The target was a bacterial KTSC domain-containing protein: MHLYANSRNSGVISYNIGTDYIVVRFNTGGTYTYSYRKAGIDHVERMKDLAQKGKGLNTYISRFVKDLYD

The starting antibody Fv, with heavy (HC) and light (LC) chains each numbered sequentially, was: VH: QVQLQQSGPRLVRPSQTLSLTCAISGDSVSNLSYTWSWIRQSPSRGLEWLGRTFPPSSDLNDYAVSVKSRITVNPDTSRNQFTLQLNSVTPEDTALYYCARKNISAGYYENAFDYWGQGTLVTVSS VL: QSALTQPASVSGSPGQSITISCTGTSSDVRSFDFVSWYQQHPDKAPKVLLYEVSKRASGVSSRFSGSKSGNTASLTISGLQAEDQADYHCSSYGPGSYYVFGGGTKLTVL

Backbone model:
Amino acid sequence: MHLYANSRNSGVISYNIGTDYIVVRFNTGGTYTYSYRKAGIDHVERMKDLAQKGKGLNTYISRFVKDLYD
Amino acid sequence: QVQLQQSGPRLVRPSQTLSLTCAISGDSVSNLSYTWSWIRQSPSRGLEWLGRTFPPSSDLNDYAVSVKSRITVNPDTSRNQFTLQLNSVTPEDTALYYCARKNISAGYYENAFDYWGQGTLVTVSS
Amino acid sequence: QSALTQPASVSGSPGQSITISCTGTSSDVRSFDFVSWYQQHPDKAPKVLLYEVSKRASGVSSRFSGSKSGNTASLTISGLQAEDQADYHCSSYGPGSYYVFGGGTKLTVL
């Protein structure tokens, strides 16, 4: 798990990136996997980019993939 | 009921900028469920994806590596359209240009280019 | 860049079944269900037939079916009809999230 750079100002604490998924841990205690199969490649790849940049990931999840976790 | 209508010059001189417009009816260019792409077709290279808008802002747009240094795609919410600008064109940029919409919603929708413009043949020649 | 390889042309007679191949790599064909198929009649824009390898787009006849084996996806057209004469393109996601197309296959109905 990698620390999300903007974790102090976001609901996202940390993340982990695999080939076809991203795992996201939230400050509410939840840890969720977003996979190609469930969320689609376009969203998952964008989430990887936002996670690595440390900005905008929580807002993106709320708007586009809210319930599309494994 | 979604329609994509293309416009723009059909002849462009080498080293100039190719500019095309795709006007959208029956949907919004700002619709968060879709990306809006430019795709071109030539006898030598077939269909070639060039770039897309990506919601929520143009800062997140994606471009093909082959044209990344020369291309810009701009959404225009007020006119409900998006544009292609391809700088520094050569005769190798001669092609039939399409705009197209693609759904990025996962799992529940057709994940393909479902609506296409009519095509614009652009010739790059002196 | 990985390119998707299609035969340049295929032919068949009315009523026959034909198959068009689309060969790529583990990342664009084998490991994930990314392949889509488009039909293009002369002077027309492409029209989606299949997405996610085998799912038919709305309004597409069940005569069109898709499958894959290893690094090769296949479009099968059964009960071939004259109006099936067209160009057929496969597509997938390239490395990352960007799109790539095959070279296209011209289907002639004799």

All structures and binding effects described here were computed, not measured.

## Step 1: HC I104P and LC S97A

HC I104P with LC S97A was predicted to bind worse than the starting design, which remained the baseline. HC I104, in CDR-H3, had rested against target D42 and H43, its backbone hydrogen bonding to H43. LC S97, in CDR-L3, had only grazed the target. The variant could not be placed reliably. Proline restricts the backbone and lacks an amide hydrogen, so it may have disturbed CDR-H3.

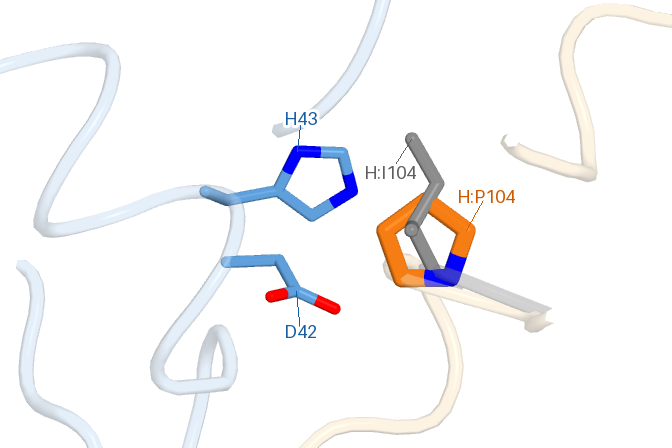
HC I104P beside target D42 and H43, with the old side chain gray, the new one orange and target residues blue. These views use one predicted model apiece and draw its polar contacts as dashes; a bond that most other predictions lack is treated as absent in the text.

## Step 2: HC F54A and LC F34K

Predicted binding was far weaker with HC F54A and LC F34K, and both were dropped. HC F54, in CDR-H2, had lain against target R46 and Y60, and LC F34, in CDR-L1, against target Y36 and I41. No dependable model of the new complex emerged, but trading these rings for a methyl group and a charged chain plausibly cost hydrophobic contact.

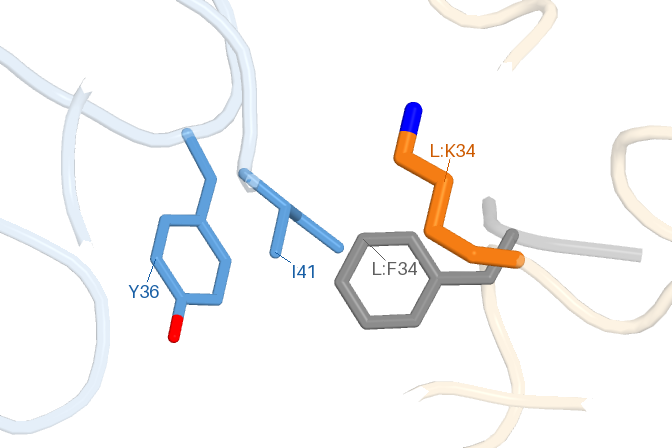
LC F34K with target Y36 and I41.

## Step 3: HC F54L and LC G96R

HC F54L with LC G96R ranked worse, leaving the baseline unchanged. Leucine kept HC 54 hydrophobic but removed the ring that had met target R46 and Y60. Arginine added bulk and charge to CDR-L3, where glycine had only brushed target E45. The new binding geometry was uncertain, and either edit could have been responsible.

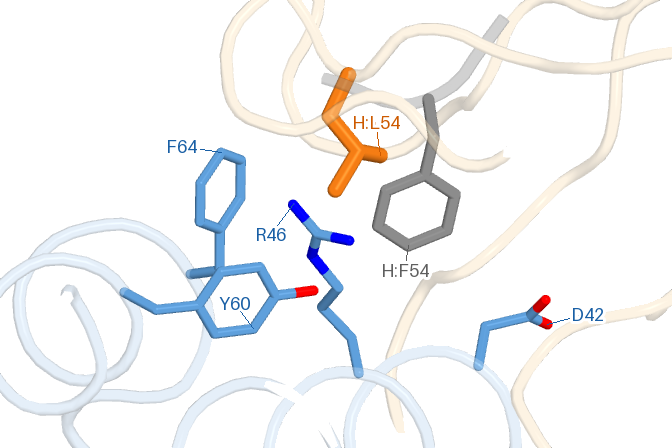
HC F54L among target D42, R46, Y60 and F64.

## Step 4: LC F32N and LC Y93D

Together, LC F32N and LC Y93D were predicted to be roughly neutral and were not kept. In CDR-L1, LC N32 gave up the phenylalanine's contacts with target T19, D20 and Y36. In CDR-L3, LC D93 still touched target I41, but exchanged a hydrogen bond to target D42 for a close approach of like charges. A new hydrogen bond from the LC G96 backbone to target E45 may have offset these costs.

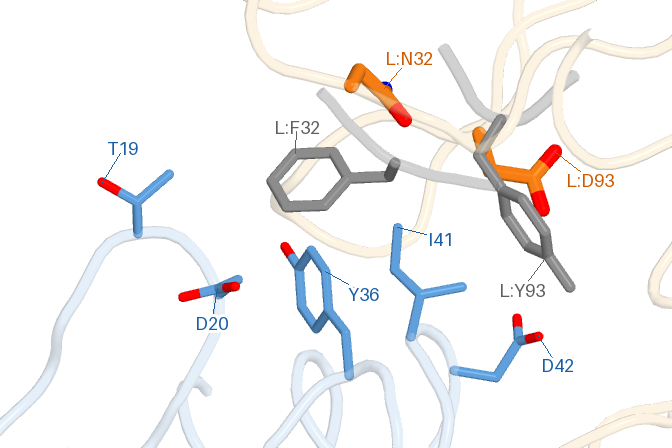
LC Y93D and LC F32N with target T19, D20, Y36, I41 and D42.

## Step 5: HC L32I, LC R30V and LC F34Y

The combination of HC L32I, LC R30V and LC F34Y was predicted to bind far better and became the baseline. In CDR-L1, LC R30 had lacked a stable partner, whereas valine settled against target E45. LC Y34 preserved the contacts with target Y36 and I41, and HC I32, in CDR-H1, stayed on target F64.

Elsewhere, HC F54 took over from HC P55 against target F64, HC D62 nestled against target R46, and LC F32 left target D20 and Y36. A better overall fit seemed likely, although no single edit could be credited.

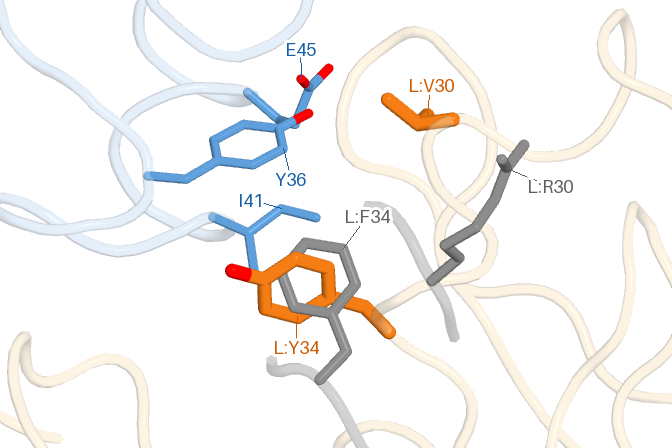
LC F34Y and LC R30V with target Y36, I41 and E45.

## Step 6: HC P55L, HC N111P and LC S97P

The calculation disfavored HC P55L, HC N111P and LC S97P as a set, so the baseline stood. LC S97 had been hydrogen bonding to the backbone of target E45 and R46. Proline, with no hydroxyl, simply leaned on target R46 and D49. HC 55 stayed at the margin of target F64, and HC 111 lost its faint contact with target I41 and D42. The binder also shifted, perhaps because moving prolines around reshaped its loops.

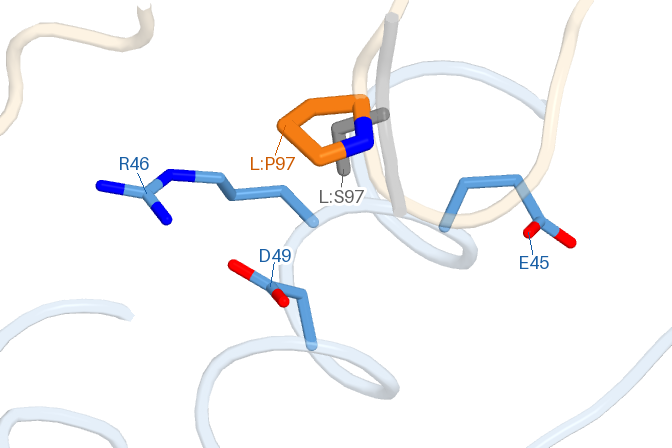
LC S97P next to target E45, R46 and D49.

## Step 7: HC F54L and LC V30R

HC F54L with the reversion LC V30R ranked far worse and was discarded. Leucine scarcely reached target Y60 and F64, which the HC F54 ring had engaged. LC R30 replaced valine's contact with target E45 by a salt bridge, but came near the positive target K48. Lost aromatic packing, charge repulsion or both may have outweighed the new ion pair.

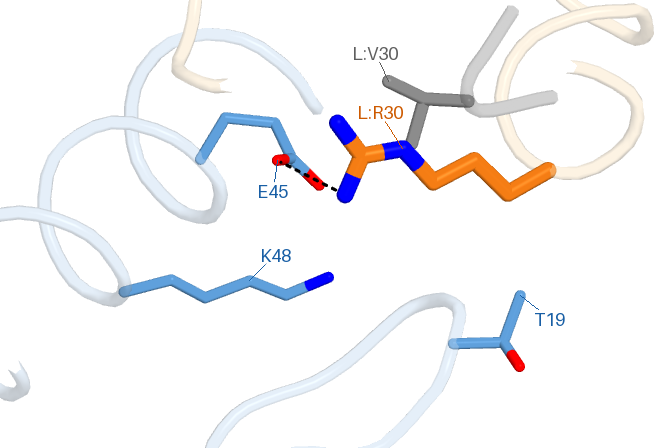
LC V30R near target T19, E45 and K48, with the old binder superimposed on the new pose.

## Step 8: HC P56F and LC S97I

Predicted binding was about the same with HC P56F and LC S97I, and neither was carried forward. In CDR-H2, HC F56 met target R63 as proline had. LC I97 traded serine's hydrogen bonds to the target backbone for packing across target E45, R46 and D49. With some contacts rearranged nearby, gains and losses appeared to balance.

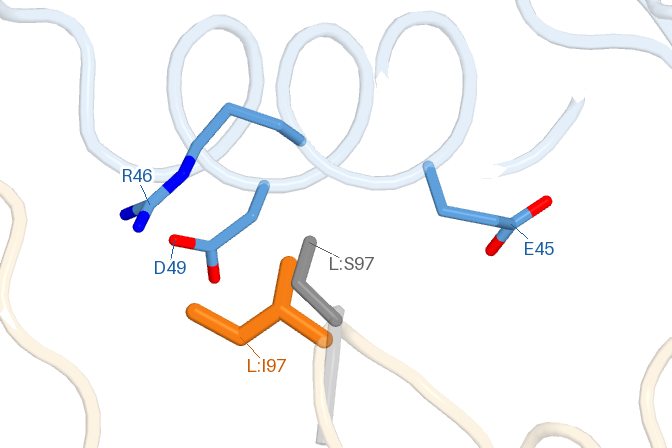
LC S97I alongside target E45, R46 and D49.

## Step 9: LC Y34F and LC Y93R

The pair LC Y34F and LC Y93R was predicted to be harmful and was set aside. LC F34 retained the contacts with target Y36 and I41. LC R93 stayed on target I41, reached E45 and formed a salt bridge with D42 in place of tyrosine's hydrogen bond. These seemingly reasonable contacts did not explain the decline.

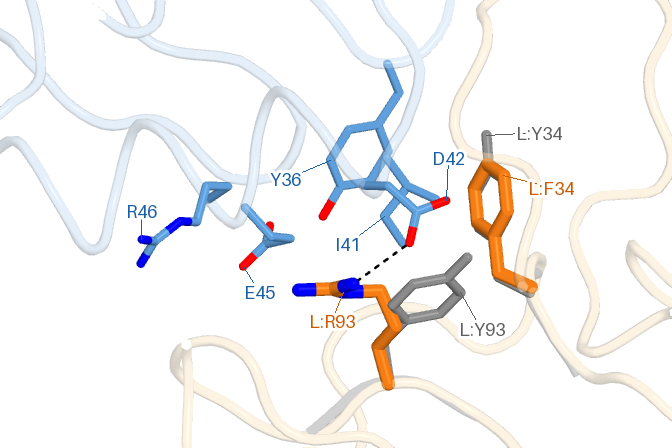
LC Y93R and LC Y34F with target Y36, I41, D42, E45 and R46.

## Step 10: HC S57D and LC S97Y

HC S57D with LC S97Y ranked about level with the baseline, which was retained. In CDR-H2, HC D57 only skimmed target R63, as serine had, despite their opposite charges. LC Y97 lay against target E45 and R46 without serine's hydrogen bonds to their backbone, apparently another even trade.

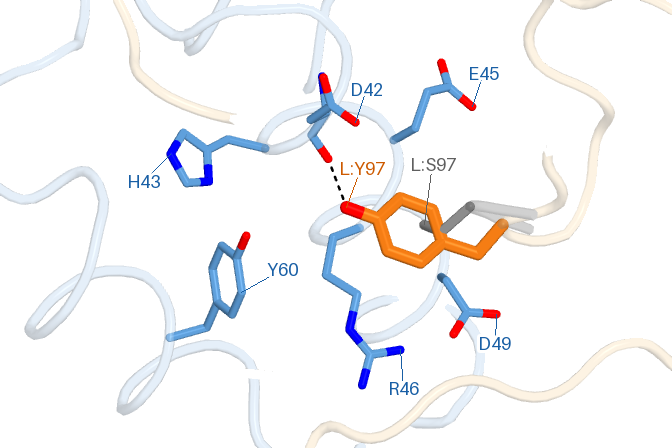
LC S97Y amid target residues including E45, R46 and D49.

## Step 11: HC D59W and LC S97K

With HC D59W and LC S97K, predicted binding was weaker, and the edits were not adopted. Neither residue at HC 59, in CDR-H2, made lasting contact. The binder sat differently, with LC K97 leaving target E45 and R46 to touch target A39 and G40 and hydrogen bond to the R37 backbone. Lysine may have been poorly suited to the positive target R46, though the tryptophan could also have contributed.

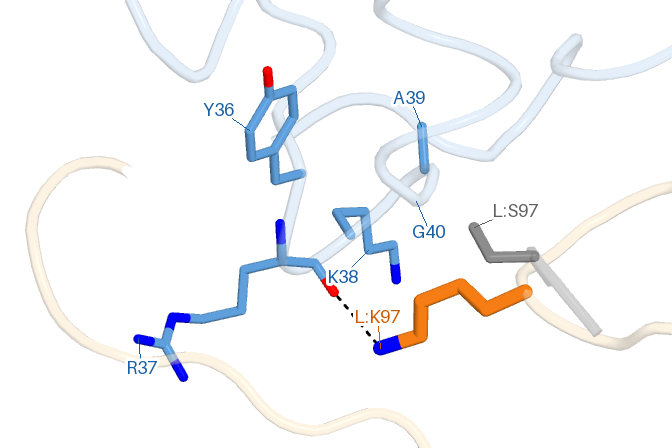
LC S97K near target R37, A39 and G40, with the old binder superimposed on the new pose.

## Step 12: HC S57G and LC S97F

HC S57G and LC S97F were favored by the calculation and joined the baseline. LC F97 spread across target E45, R46 and D49, charged residues whose carbon segments can support a ring. In CDR-H2, the backbones of HC G57 and HC P56 gained hydrogen bonds to target R63, while HC P55 and HC S58 met target F64. Glycine's flexibility may have let this loop settle closer. The gains apparently outweighed losses that included the HC L60 backbone bond to target R46 and the HC A106 contact with target L68.

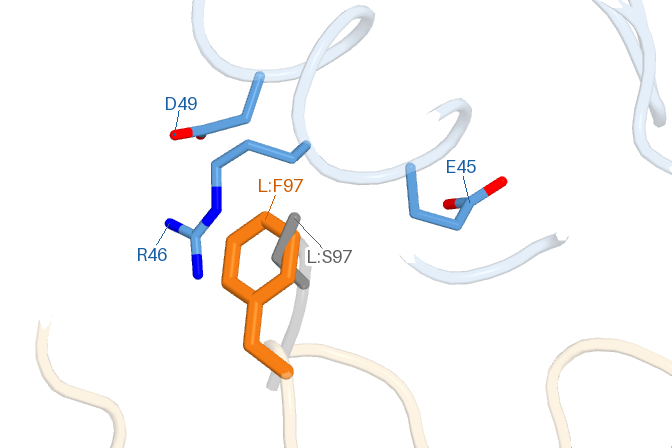
LC S97F beside target E45, R46 and D49.

## Step 13: HC R52Q and LC F97S

The design carrying HC R52Q and LC F97S was predicted to bind far worse and was dropped. HC R52, in CDR-H2, had formed a salt bridge with target D42, while glutamine found no consistent partner. LC S97 recovered its hydrogen bonds to the backbone of target E45 and R46 but lost the ring's broad contact. Removing the like-charge approach of HC R52 to target R46 seemingly could not repay these losses.

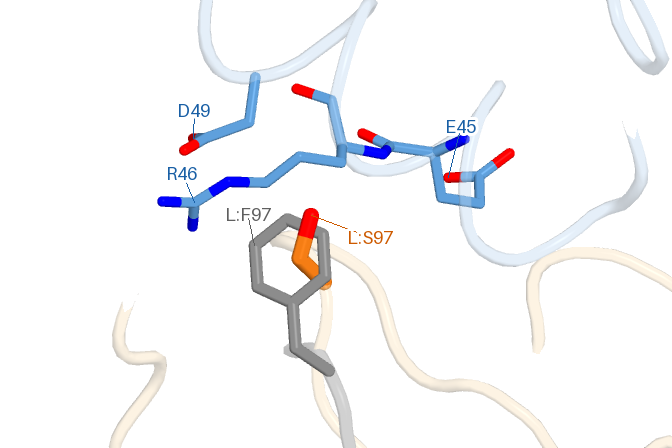
LC F97S beside target E45, R46 and D49.

## Step 14: HC G57H and HC I104P

HC G57H with HC I104P was strongly disfavored by the calculation, and the baseline held. HC H57 still hydrogen bonded to target R63, but the HC P56 backbone no longer did, and HC P55 and HC S58 left target F64. HC P104 kept isoleucine's contacts with target D42 and H43. The cost may have come from rearranging CDR-H2, despite some contacts regained there, or from proline straining CDR-H3.

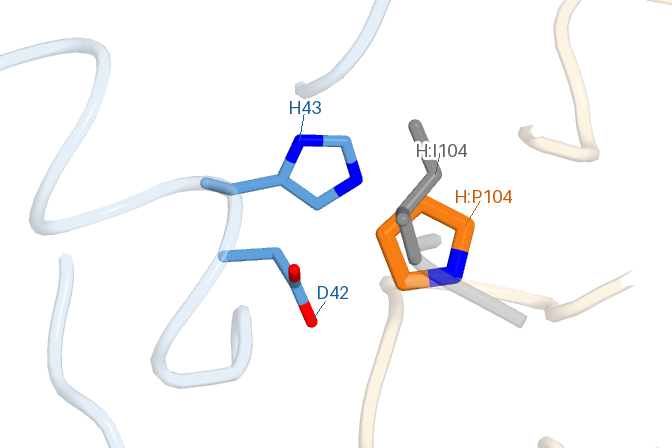
HC I104P with target D42 and H43.

## Step 15: HC I104H, HC S105Q and LC Y99R

Predicted binding became far weaker with HC I104H, HC S105Q and LC Y99R, so none was kept. HC I104 had pressed against target D42 and H43, HC S105 had lightly touched target A39, H43 and L68, and LC Y99, in CDR-L3, had hydrogen bonded to target D42. The new complex was too uncertain to interpret, although these polar replacements may have fitted poorly around target D42 and H43.

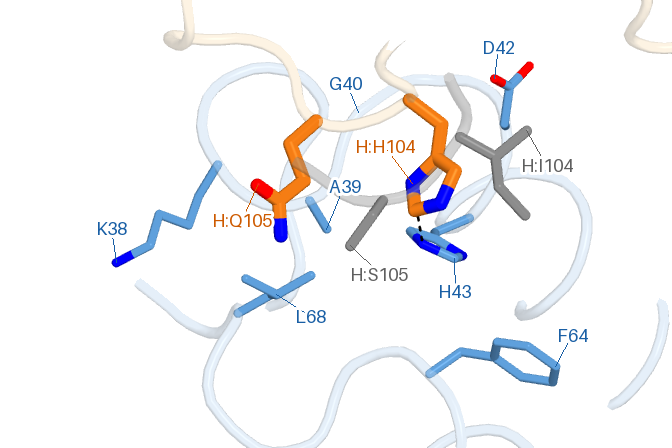
HC I104H and HC S105Q with target residues including A39, D42, H43 and L68.

## Step 16: HC I104L and LC Y99W

HC I104L with LC Y99W was predicted to be helpful, and this design became the baseline. Leucine kept the contacts with target D42 and H43, while tryptophan lay against D42 instead of hydrogen bonding to it. In CDR-H3, the HC A106 backbone gained a hydrogen bond to that of target A39, and HC E110 bonded to the backbone of target I41. HC L60 also met target R46, although LC Y34 lost a bond to the target Y36 backbone. The new side-chain shapes may have seated CDR-H3 more snugly.

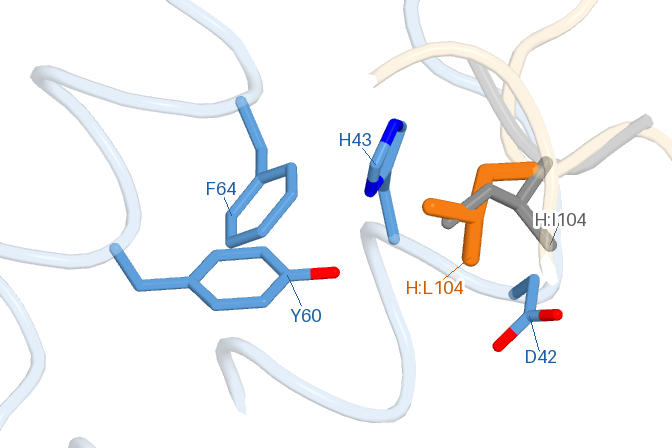
HC I104L among target D42, H43, Y60 and F64.

## Step 17: HC K102N and LC Y93T

HC K102N with LC Y93T ranked far worse and was rejected. In CDR-H3, the shorter, neutral asparagine lost lysine's salt bridge to target D42. LC T93 no longer reached target I41 and E45. Contact between LC W99 and target D42 also disappeared, as did the backbone bond between HC A106 and target A39, suggesting a wider loosening.

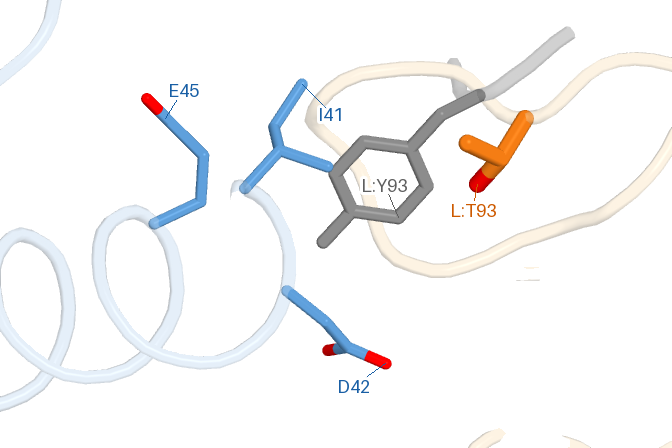
LC Y93T with target I41, D42 and E45.

## The final design and what the target favored

The best design came from step 16 and was predicted to bind far better than the start, with a confidently modelled interface. It carried HC L32I, S57G and I104L, plus LC R30V, F34Y, S97F and Y99W.

Its sequence was: VH: QVQLQQSGPRLVRPSQTLSLTCAISGDSVSNISYTWSWIRQSPSRGLEWLGRTFPPGSDLNDYAVSVKSRITVNPDTSRNQFTLQLNSVTPEDTALYYCARKNLSAGYYENAFDYWGQGTLVTVSS VL: QSALTQPASVSGSPGQSITISCTGTSSDVVSFDYVSWYQQHPDKAPKVLLYEVSKRASGVSSRFSGSKSGNTASLTISGLQAEDQADYHCSSYGPGFYWVFGGGTKLTVL

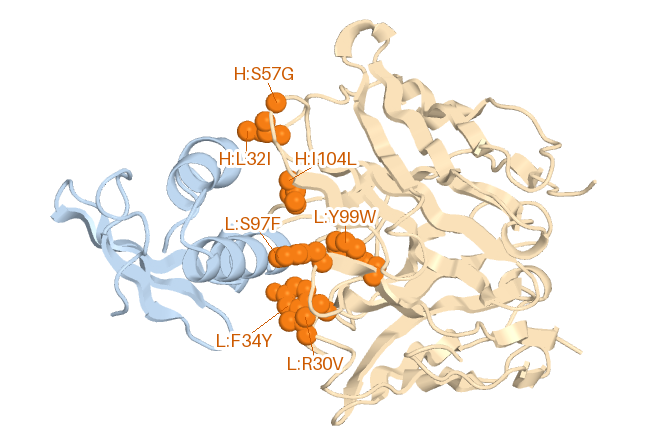
The whole final complex, with the target pale blue, the binder pale orange and side chains that differ from the start as orange spheres.

Because edits always came in groups, preferences at single positions remained inferences. The predictions favored surrounding target D42 with positive partners at HC R52 and HC K102, backed by an aliphatic side chain at HC 104 and a large aromatic one at LC 99. Framework residue HC D62, never edited, supplied a negative partner for target R46.

Around target R63 and F64, they favored a ring at HC 54, a branched hydrophobic residue at HC 32 and glycine at HC 57, where the backbone did the hydrogen bonding. Along target Y36, I41, E45, R46 and D49, the preferred set was valine at LC 30, tyrosine at LC 34 and LC 93, and phenylalanine at LC 97. Designs with aspartate at LC 93, or isoleucine or tyrosine at LC 97, were tolerated without gain.

The predictions argued against designs that removed the HC F54 ring or either salt bridge to target D42, put proline or histidine at HC 104, or added lysine or arginine to the contacting LC loops, even where that created a salt bridge.